Researcher: The target is a putative XRE-family transcriptional regulator from Ancylobacter.

Target sequence: MPIPGFLCQAARTLLNVSQAWLWHQAAVSKKTINDFENGFLEPSDEIIGRIRRALEAGGAQFVFGEDVLGVVVYRSNEEESLSSRSAKRRTR

Starting nanobody, numbered sequentially: QVQLVESGGGLVQPGGRLRLSCAASGFTFSTYIMQWYRQSPGTERELVAAIAPDGSLTDYGDSVKGRFTISRDNAKTTVYLEMNSLKPEDTATYYCSADTGNIEYWGRGTQVTVSS

Computed backbone of the complex, before any changes:
Amino acid sequence: MPIPGFLCQAARTLLNVSQAWLWHQAAVSKKTINDFENGFLEPSDEIIGRIRRALEAGGAQFVFGEDVLGVVVYRSNEEESLSSRSAKRRTR
Amino acid sequence: QVQLVESGGGLVQPGGRLRLSCAASGFTFSTYIMQWYRQSPGTERELVAAIAPDGSLTDYGDSVKGRFTISRDNAKTTVYLEMNSLKPEDTATYYCSADTGNIEYWGRGTQVTVSS
């Protein structure tokens, strides 16, 4: 059930959301999120669960199979989350 | 059209205090996460503080926790950084940032120099 940090990062990339957004949604510090994604820290299962639920509420669906580990996003009708162009692109 | 304008920087002695302001316009301020970052020459930009849109949640970089306080006034579309017990290591350009998840705006920065 717990997702690995690299899938957290992948989900954020697919959703096009910042670590700050995830901090706000999951109530998990930005430092913890960053360290988790980069493999420096494995948070508790409770913390990972909050992160996963926030990402799922944002539109991510995690895939766990015997030979499959991944994440997909549901396409919105007009792909508005992927086509926003009126502001500076988030840098990481 | 979007503007983030930082002010309140300057030269201060170690142990001193400063209050930074970031006046925002051109977007719906109350829906944005507001953040302060800082950067010294030769280093990467680092998070100083963040505040949720309604002010209900804050986060701080480890090196400033307990000394700095972020706040916001949504009626004045302004975010603040109260800096106490300043150290030479706090010397940096401080940037205001607004973030709604997939859109991010940055100010031009204000210089803070802590030196005797």
């Amino acid at each position: 059930m717990p997702i690995p940090g690299f899938l957290c990062q992948a989900a954020r990339t697919l959703l096009n959301v910042s670590q700050a957004w995830l901090w706000h949604q999951a109530a998990v510090s930005k430092k913890t999120i960053n360290d988790f994604e980069n493999g420096f820290l494995e948070p508790s299962d409770e913390i990972i669960g909050r992160i996963r639920r926030a990402l799922e509420a944002g539109g991510a669906q995690f895939v766990f199979g015997e030979d499959v580990l991944g994440v997909v996003v549901y396409r919105s009708n007009e792909e508005e989350s992927l086509s926003s162009r009126s502001a500076k692109r988030r840098t990481r | 059209q979007v503007q983030l304008v930082e002010s309140g920087g300057g030269l201060v002695q170690p142990g001193g205090r400063l209050r930074l302001s970031c006046a925002a316009s051109g977007f719906t301020f109350s829906t944005y996460i507001m953040q302060w970052y800082r950067q010294s020459p030769g280093t990467e930009r680092e998070l100083v503080a963040a505040i949720a849109p309604d002010g209900s949640l804050t986060d701080y970089g480890d090196s400033v926790k307990g000394r700095f306080t972020i706040s916001r006034d949504n009626a004045k579309t302004t975010v603040y950084l109260e800096m106490n017990s300043l150290k030479p290591e706090d010397t940096a350009t401080y940037y205001c940032s607004a973030d709604t998840g997939n859109i991010e705006y940055w100010g031009r920065g204000t210089q803070v120099t802590v030196s005797s």

Modeller: All structures and binding effects here are computed predictions, not experimental measurements.

Researcher: What does L57W do in the nanobody's CDR2?

Modeller: It is predicted to be very harmful. Leu57 rests against the target's Trp23, whereas the mutant has no reliable docked arrangement. A large, rigid indole may not fit beside that helix.

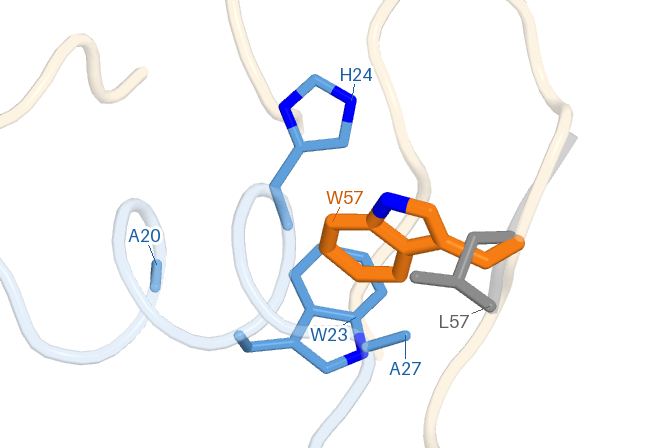
L57W overlaid on the earlier pose near target Trp23 and His24, with the old side chain gray, the new one orange and target residues blue. Only one of the repeated predictions is pictured each time, with dashes for its possible hydrogen bonds; a bond that most other predictions lack is treated as absent in the text.

Researcher: How about I33M, N102F, E104R and Y105P together?

Modeller: Predicted affinity is much lower. In the working design, CDR1's Ile33 lies against target Ala20, Trp23 and His24, and CDR3's Asn102 meets target Asn16. Binder Glu104 and Tyr105 only graze the target's tail. The mutant's placement is uncertain, and no single edit can be blamed.

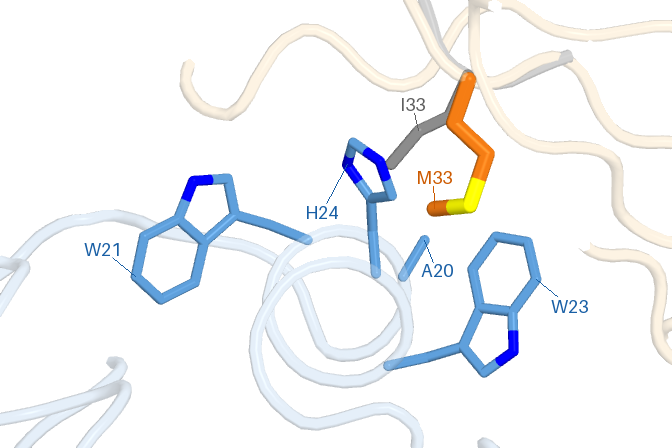
I33M overlaid on the earlier pose near target Ala20, Trp23 and His24.

Researcher: And D59F, in CDR2?

Modeller: The calculation strongly disfavors it, finding no convincing complex. Asp59 touches target Trp23 and Ser29 and hydrogen-bonds to the backbone of Lys30. A phenyl ring cannot make that bond, which probably contributes.

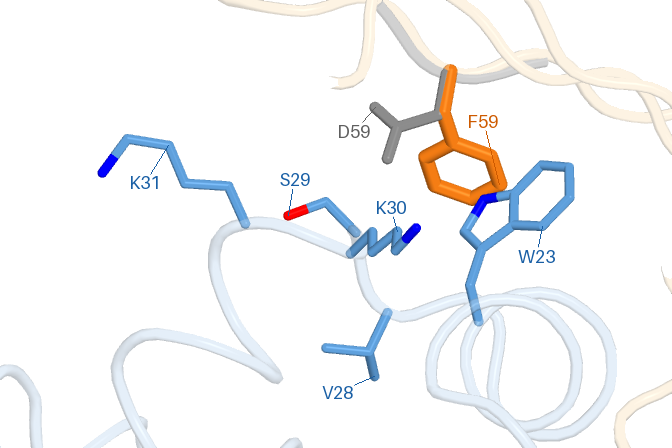
D59F overlaid on the earlier pose near target Trp23, Ser29 and Lys30.

Researcher: What happens with I33T?

Modeller: It is expected to reduce affinity sharply, and the binder's position becomes uncertain. Threonine keeps isoleucine's branching but is smaller and polar, so it likely covers target Ala20, Trp23 and His24 less well.

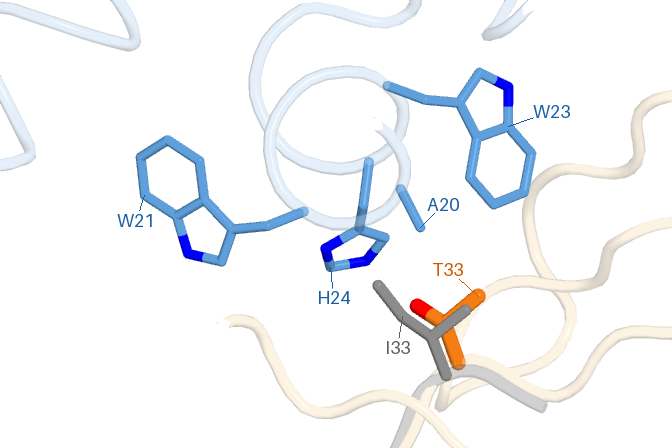
I33T beside target Ala20, Trp23 and His24.

Researcher: What about D59V?

Modeller: This is predicted to be very harmful, with no dependable binding arrangement. Valine is far smaller than phenylalanine, so bulk is unlikely to be the shared problem. Both lack Asp59's charge and its ability to bond to the target's Lys30 backbone.

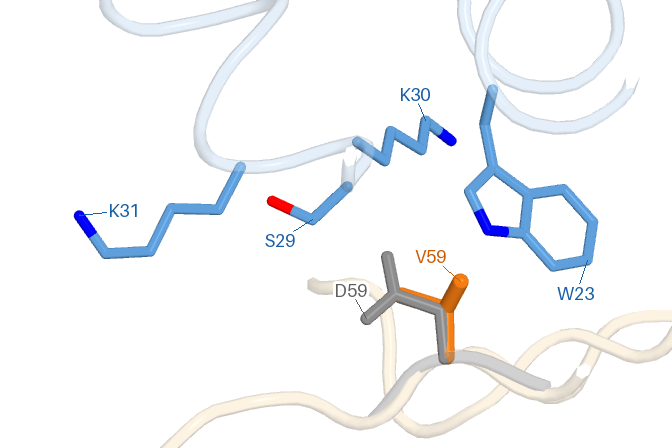
D59V overlaid on the earlier pose near target Ser29, Lys30 and Lys31.

Researcher: Suppose I51Y, L57I, D99Y and N102H are combined?

Modeller: The set is heavily disfavored by the calculation. It alters binder Ile51 and Leu57, both beside target Trp23, and Asn102, against target Asn16. It also removes CDR3's Asp99, which hydrogen-bonds to target Ser18. No credible complex emerges, and the effects cannot be separated.

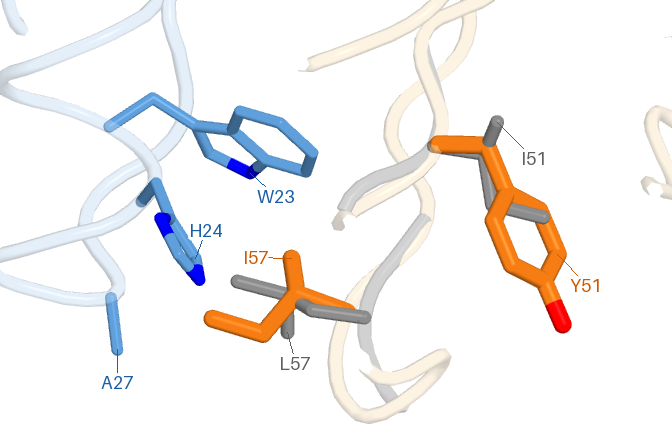
L57I and I51Y overlaid on the earlier pose near target Trp23, His24 and Ala27.

Researcher: And I33M, D99T, G101D and E104H?

Modeller: Predicted affinity falls steeply, and the docking is unresolved. Besides changing Ile33 at the target helix and the peripheral Glu104, this mutant replaces binder Asp99 and Gly101. Both bond to target Ser18, the glycine backbone to backbone. Disturbing that pair could be costly, though these edits do not isolate it.

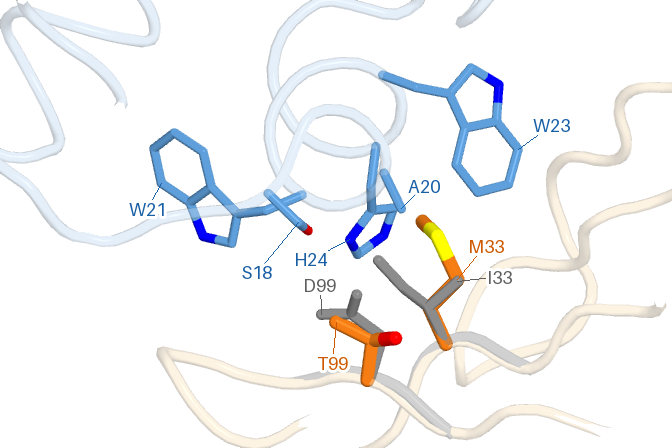
I33M and D99T overlaid on the earlier pose near target Ser18, Ala20 and Trp23.

Researcher: How does L57M fare?

Modeller: It is expected to enhance affinity, and it becomes the working design. Leu57 packed only against target Trp23, while Met57 also reaches His24 and Ala27. A long, flexible, nonpolar chain can apparently follow the helix surface in a way that branched leucine and bulky tryptophan cannot.

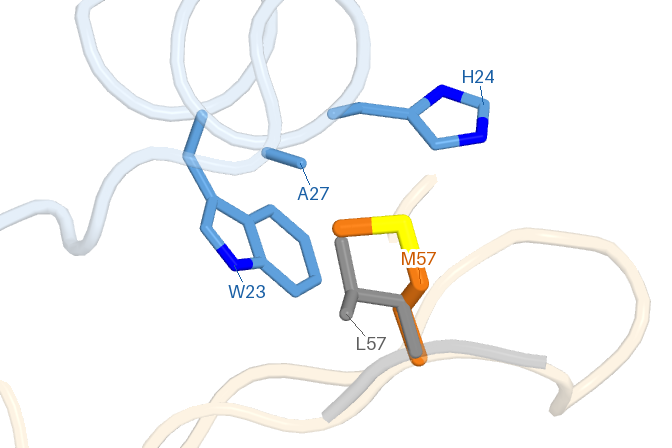
L57M beside target Trp23, His24 and Ala27.

Researcher: What does I51F do on that background?

Modeller: Predicted affinity is lower, so Ile51 stays. Either side chain at this CDR2 position only brushes target Trp23. Nearby, binder Ala52 gains contact with target Trp23 and His24, while binder Ile33 loses His24. The larger ring may shift the loops unfavorably, but the contacts do not settle the cause.

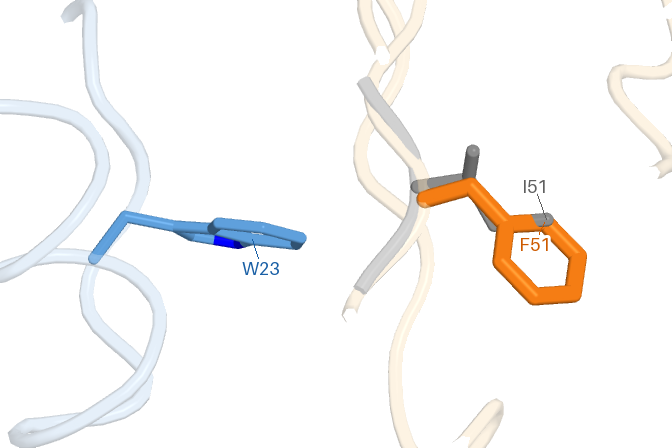
I51F beside target Trp23.

Researcher: And M57D?

Modeller: The calculation strongly disfavors it and cannot place the binder with confidence. Aspartate is too short to copy Met57's reach across target Trp23, His24 and Ala27. Its charge would also be expensive to bury against that largely nonpolar patch.

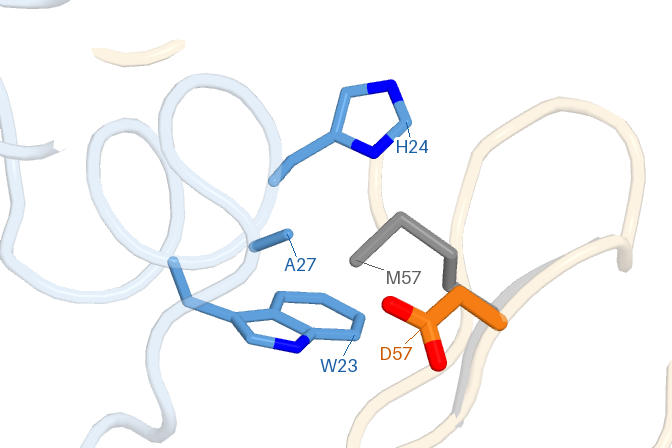
M57D beside target Trp23, His24 and Ala27.

Researcher: What about D99Y alone?

Modeller: It is predicted to be very harmful, leaving no trustworthy complex. Asp99 offers a compact hydrogen-bond acceptor to target Ser18, near the start of a helix. Tyrosine is uncharged and holds its hydroxyl much farther out, so it probably cannot substitute.

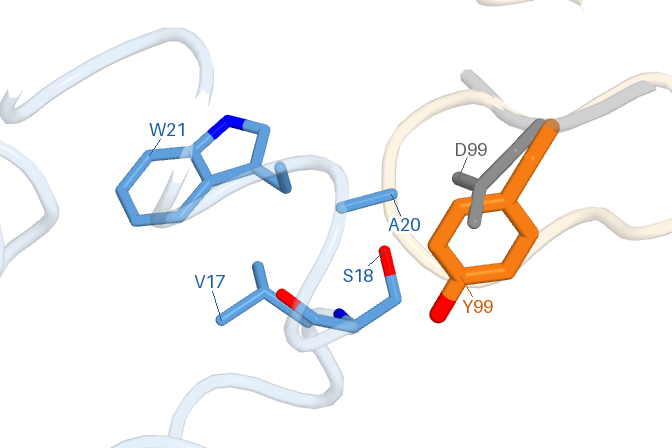
D99Y overlaid on the earlier pose near target Ser18, Ala20 and Trp21.

Researcher: How do I33F, I51P, P53L and N102D work together?

Modeller: They are expected to reduce affinity greatly, with no clear docking. Binder Ile33 and Pro53 both lie against target His24, and larger replacements could crowd it. Proline at 51 might distort the binder's strand, and Asp102 adds charge where asparagine met target Asn16. Any of these could be responsible.

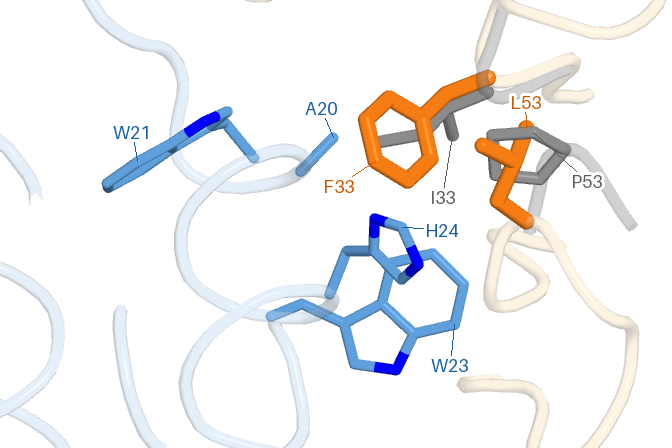
I33F and P53L overlaid on the earlier pose near target Trp23 and His24.

Researcher: What of T58V, D59E, T100S and N102S?

Modeller: Predicted affinity is much higher, and all four edits enter the working design. Glu59 keeps aspartate's contacts with target Trp23 and Ser29 and its bond to the Lys30 backbone. It adds hydrogen bonds to Trp23 and the Lys31 backbone, and packs against Lys30.

In the binder, position 58 still only skims the target's Trp23, position 100 still has no lasting contact, and Ser102 retreats to light touches on target Asn16 and Lys88. Glutamate's longer reach with the same charge is a plausible explanation, but the credit belongs to the set.

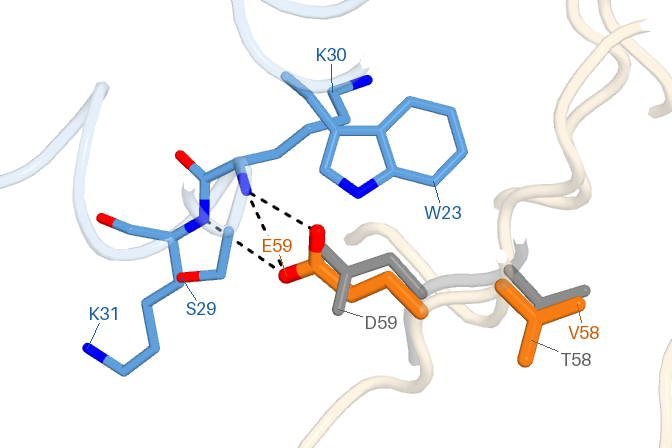
D59E and T58V beside target Trp23, Ser29, Lys30 and Lys31.

Researcher: And T28I, T31I, M57L and D99E?

Modeller: This mutant is strongly disfavored by the calculation and has no well-defined placement. The CDR1 threonines make no persistent target contact. Leu57 reverses an earlier predicted gain, and Glu99 lengthens a side chain that bonds to target Ser18 and now also touches Ala20. Those two edits are plausible suspects, though the mutant cannot apportion blame.

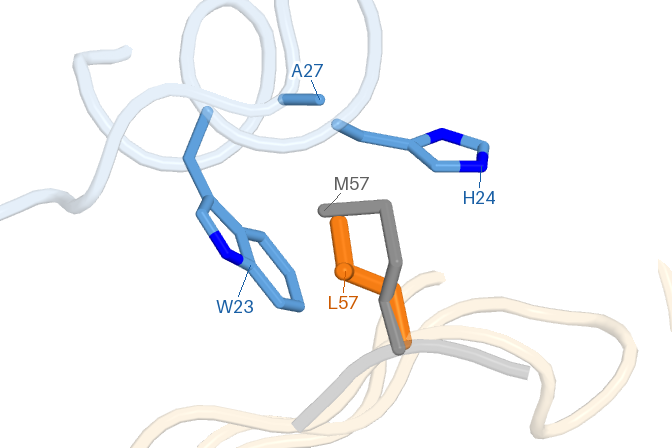
M57L beside target Trp23, His24 and Ala27.

Researcher: What does A50G do in CDR2?

Modeller: It is predicted to be helpful and is carried forward. Ala50 sat against target Trp23, which Gly50 hardly reaches. Binder Gln35 also loses its hydrogen bond to target Lys30, and binder Glu59 loses its bond to Trp23 and its contact with Ser29. These losses do not explain the gain, though removing a methyl group might let the target's indole settle more comfortably.

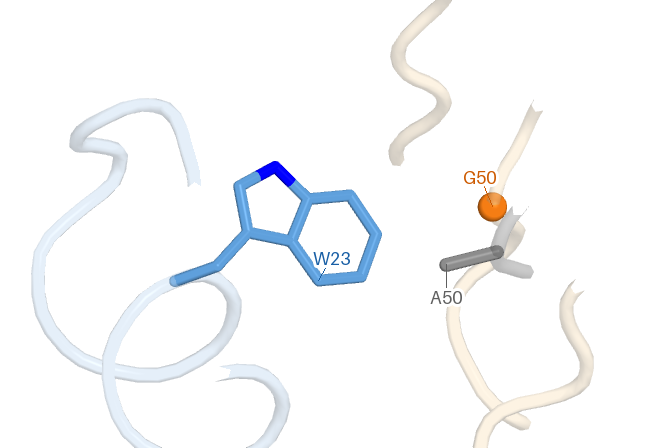
A50G beside target Trp23.

Researcher: How about G101D alone?

Modeller: Predicted affinity is far lower, and the complex becomes uncertain. Gly101 bonds through its backbone to the backbone of target Ser18. Aspartate has the same backbone groups, but its side chain may obstruct that close approach or restrict the loop's shape.

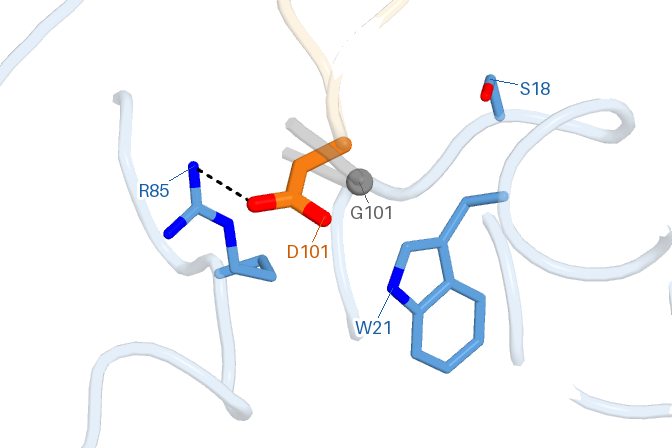
G101D beside target Ser18, Trp21 and Arg85.

Researcher: And E59S?

Modeller: It is expected to reduce affinity severely, with no reliable arrangement on the target. Glu59 lies against target Trp23 and bonds to the Lys30 backbone. Serine can hydrogen-bond but is short and neutral. Alongside the phenylalanine and valine results, this suggests the site needs a carboxylate, which also suits the nearby target lysines.

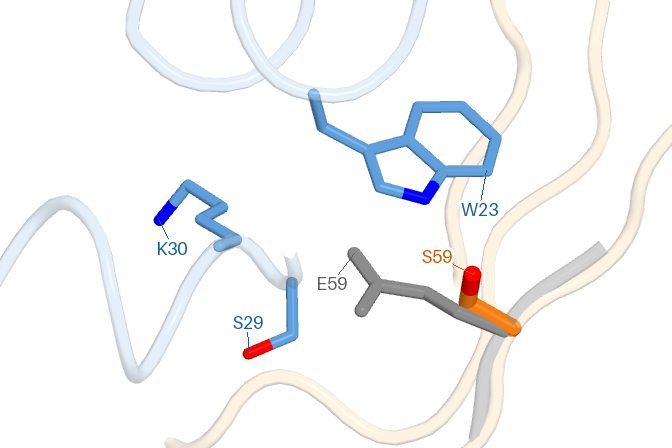
E59S overlaid on the earlier pose near target Trp23, Ser29 and Lys30.

Researcher: Which design is best overall?

Modeller: The one carrying A50G, L57M, T58V, D59E, T100S and N102S. Its predicted affinity is much higher than the starting nanobody's, and its interface is modelled with confidence.

Final sequence: QVQLVESGGGLVQPGGRLRLSCAASGFTFSTYIMQWYRQSPGTERELVAGIAPDGSMVEYGDSVKGRFTISRDNAKTTVYLEMNSLKPEDTATYYCSADSGSIEYWGRGTQVTVSS

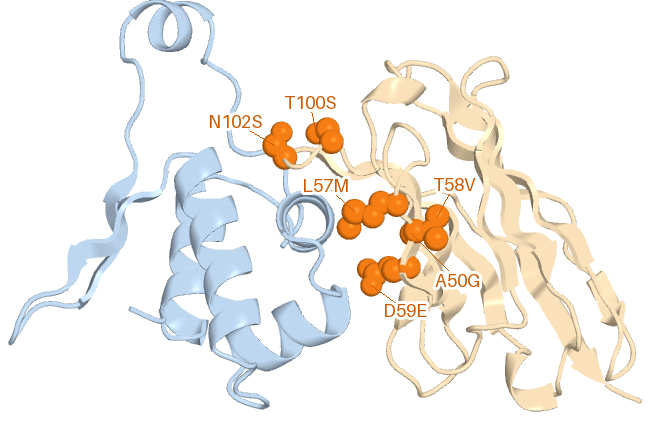
The final complex, with the target pale blue, the binder pale orange and side chains that differ from the start as orange spheres.

Researcher: What does this target want from a binder?

Modeller: The predictions favor a fitted nonpolar surface over the target helix bearing Ala20, Trp23, His24 and Ala27. Binder Ile33 and flexible Met57 supply it, with Ala52 and Pro53 against His24 and a preference for glycine over alanine at 50.

Polar anchors flank that patch. On one side, a carboxylate at binder position 59, glutamate in the best design, bonds to the target's Lys30 backbone, while framework Leu47 rests against that lysine. On the other, binder Asp99 and the backbone of Gly101 hold target Ser18.

The calculations argue against aromatic bulk at binder positions 51, 57, 59 and 99, a small polar residue at 33, aspartate at 57 or 101, and loss of the acid at 59.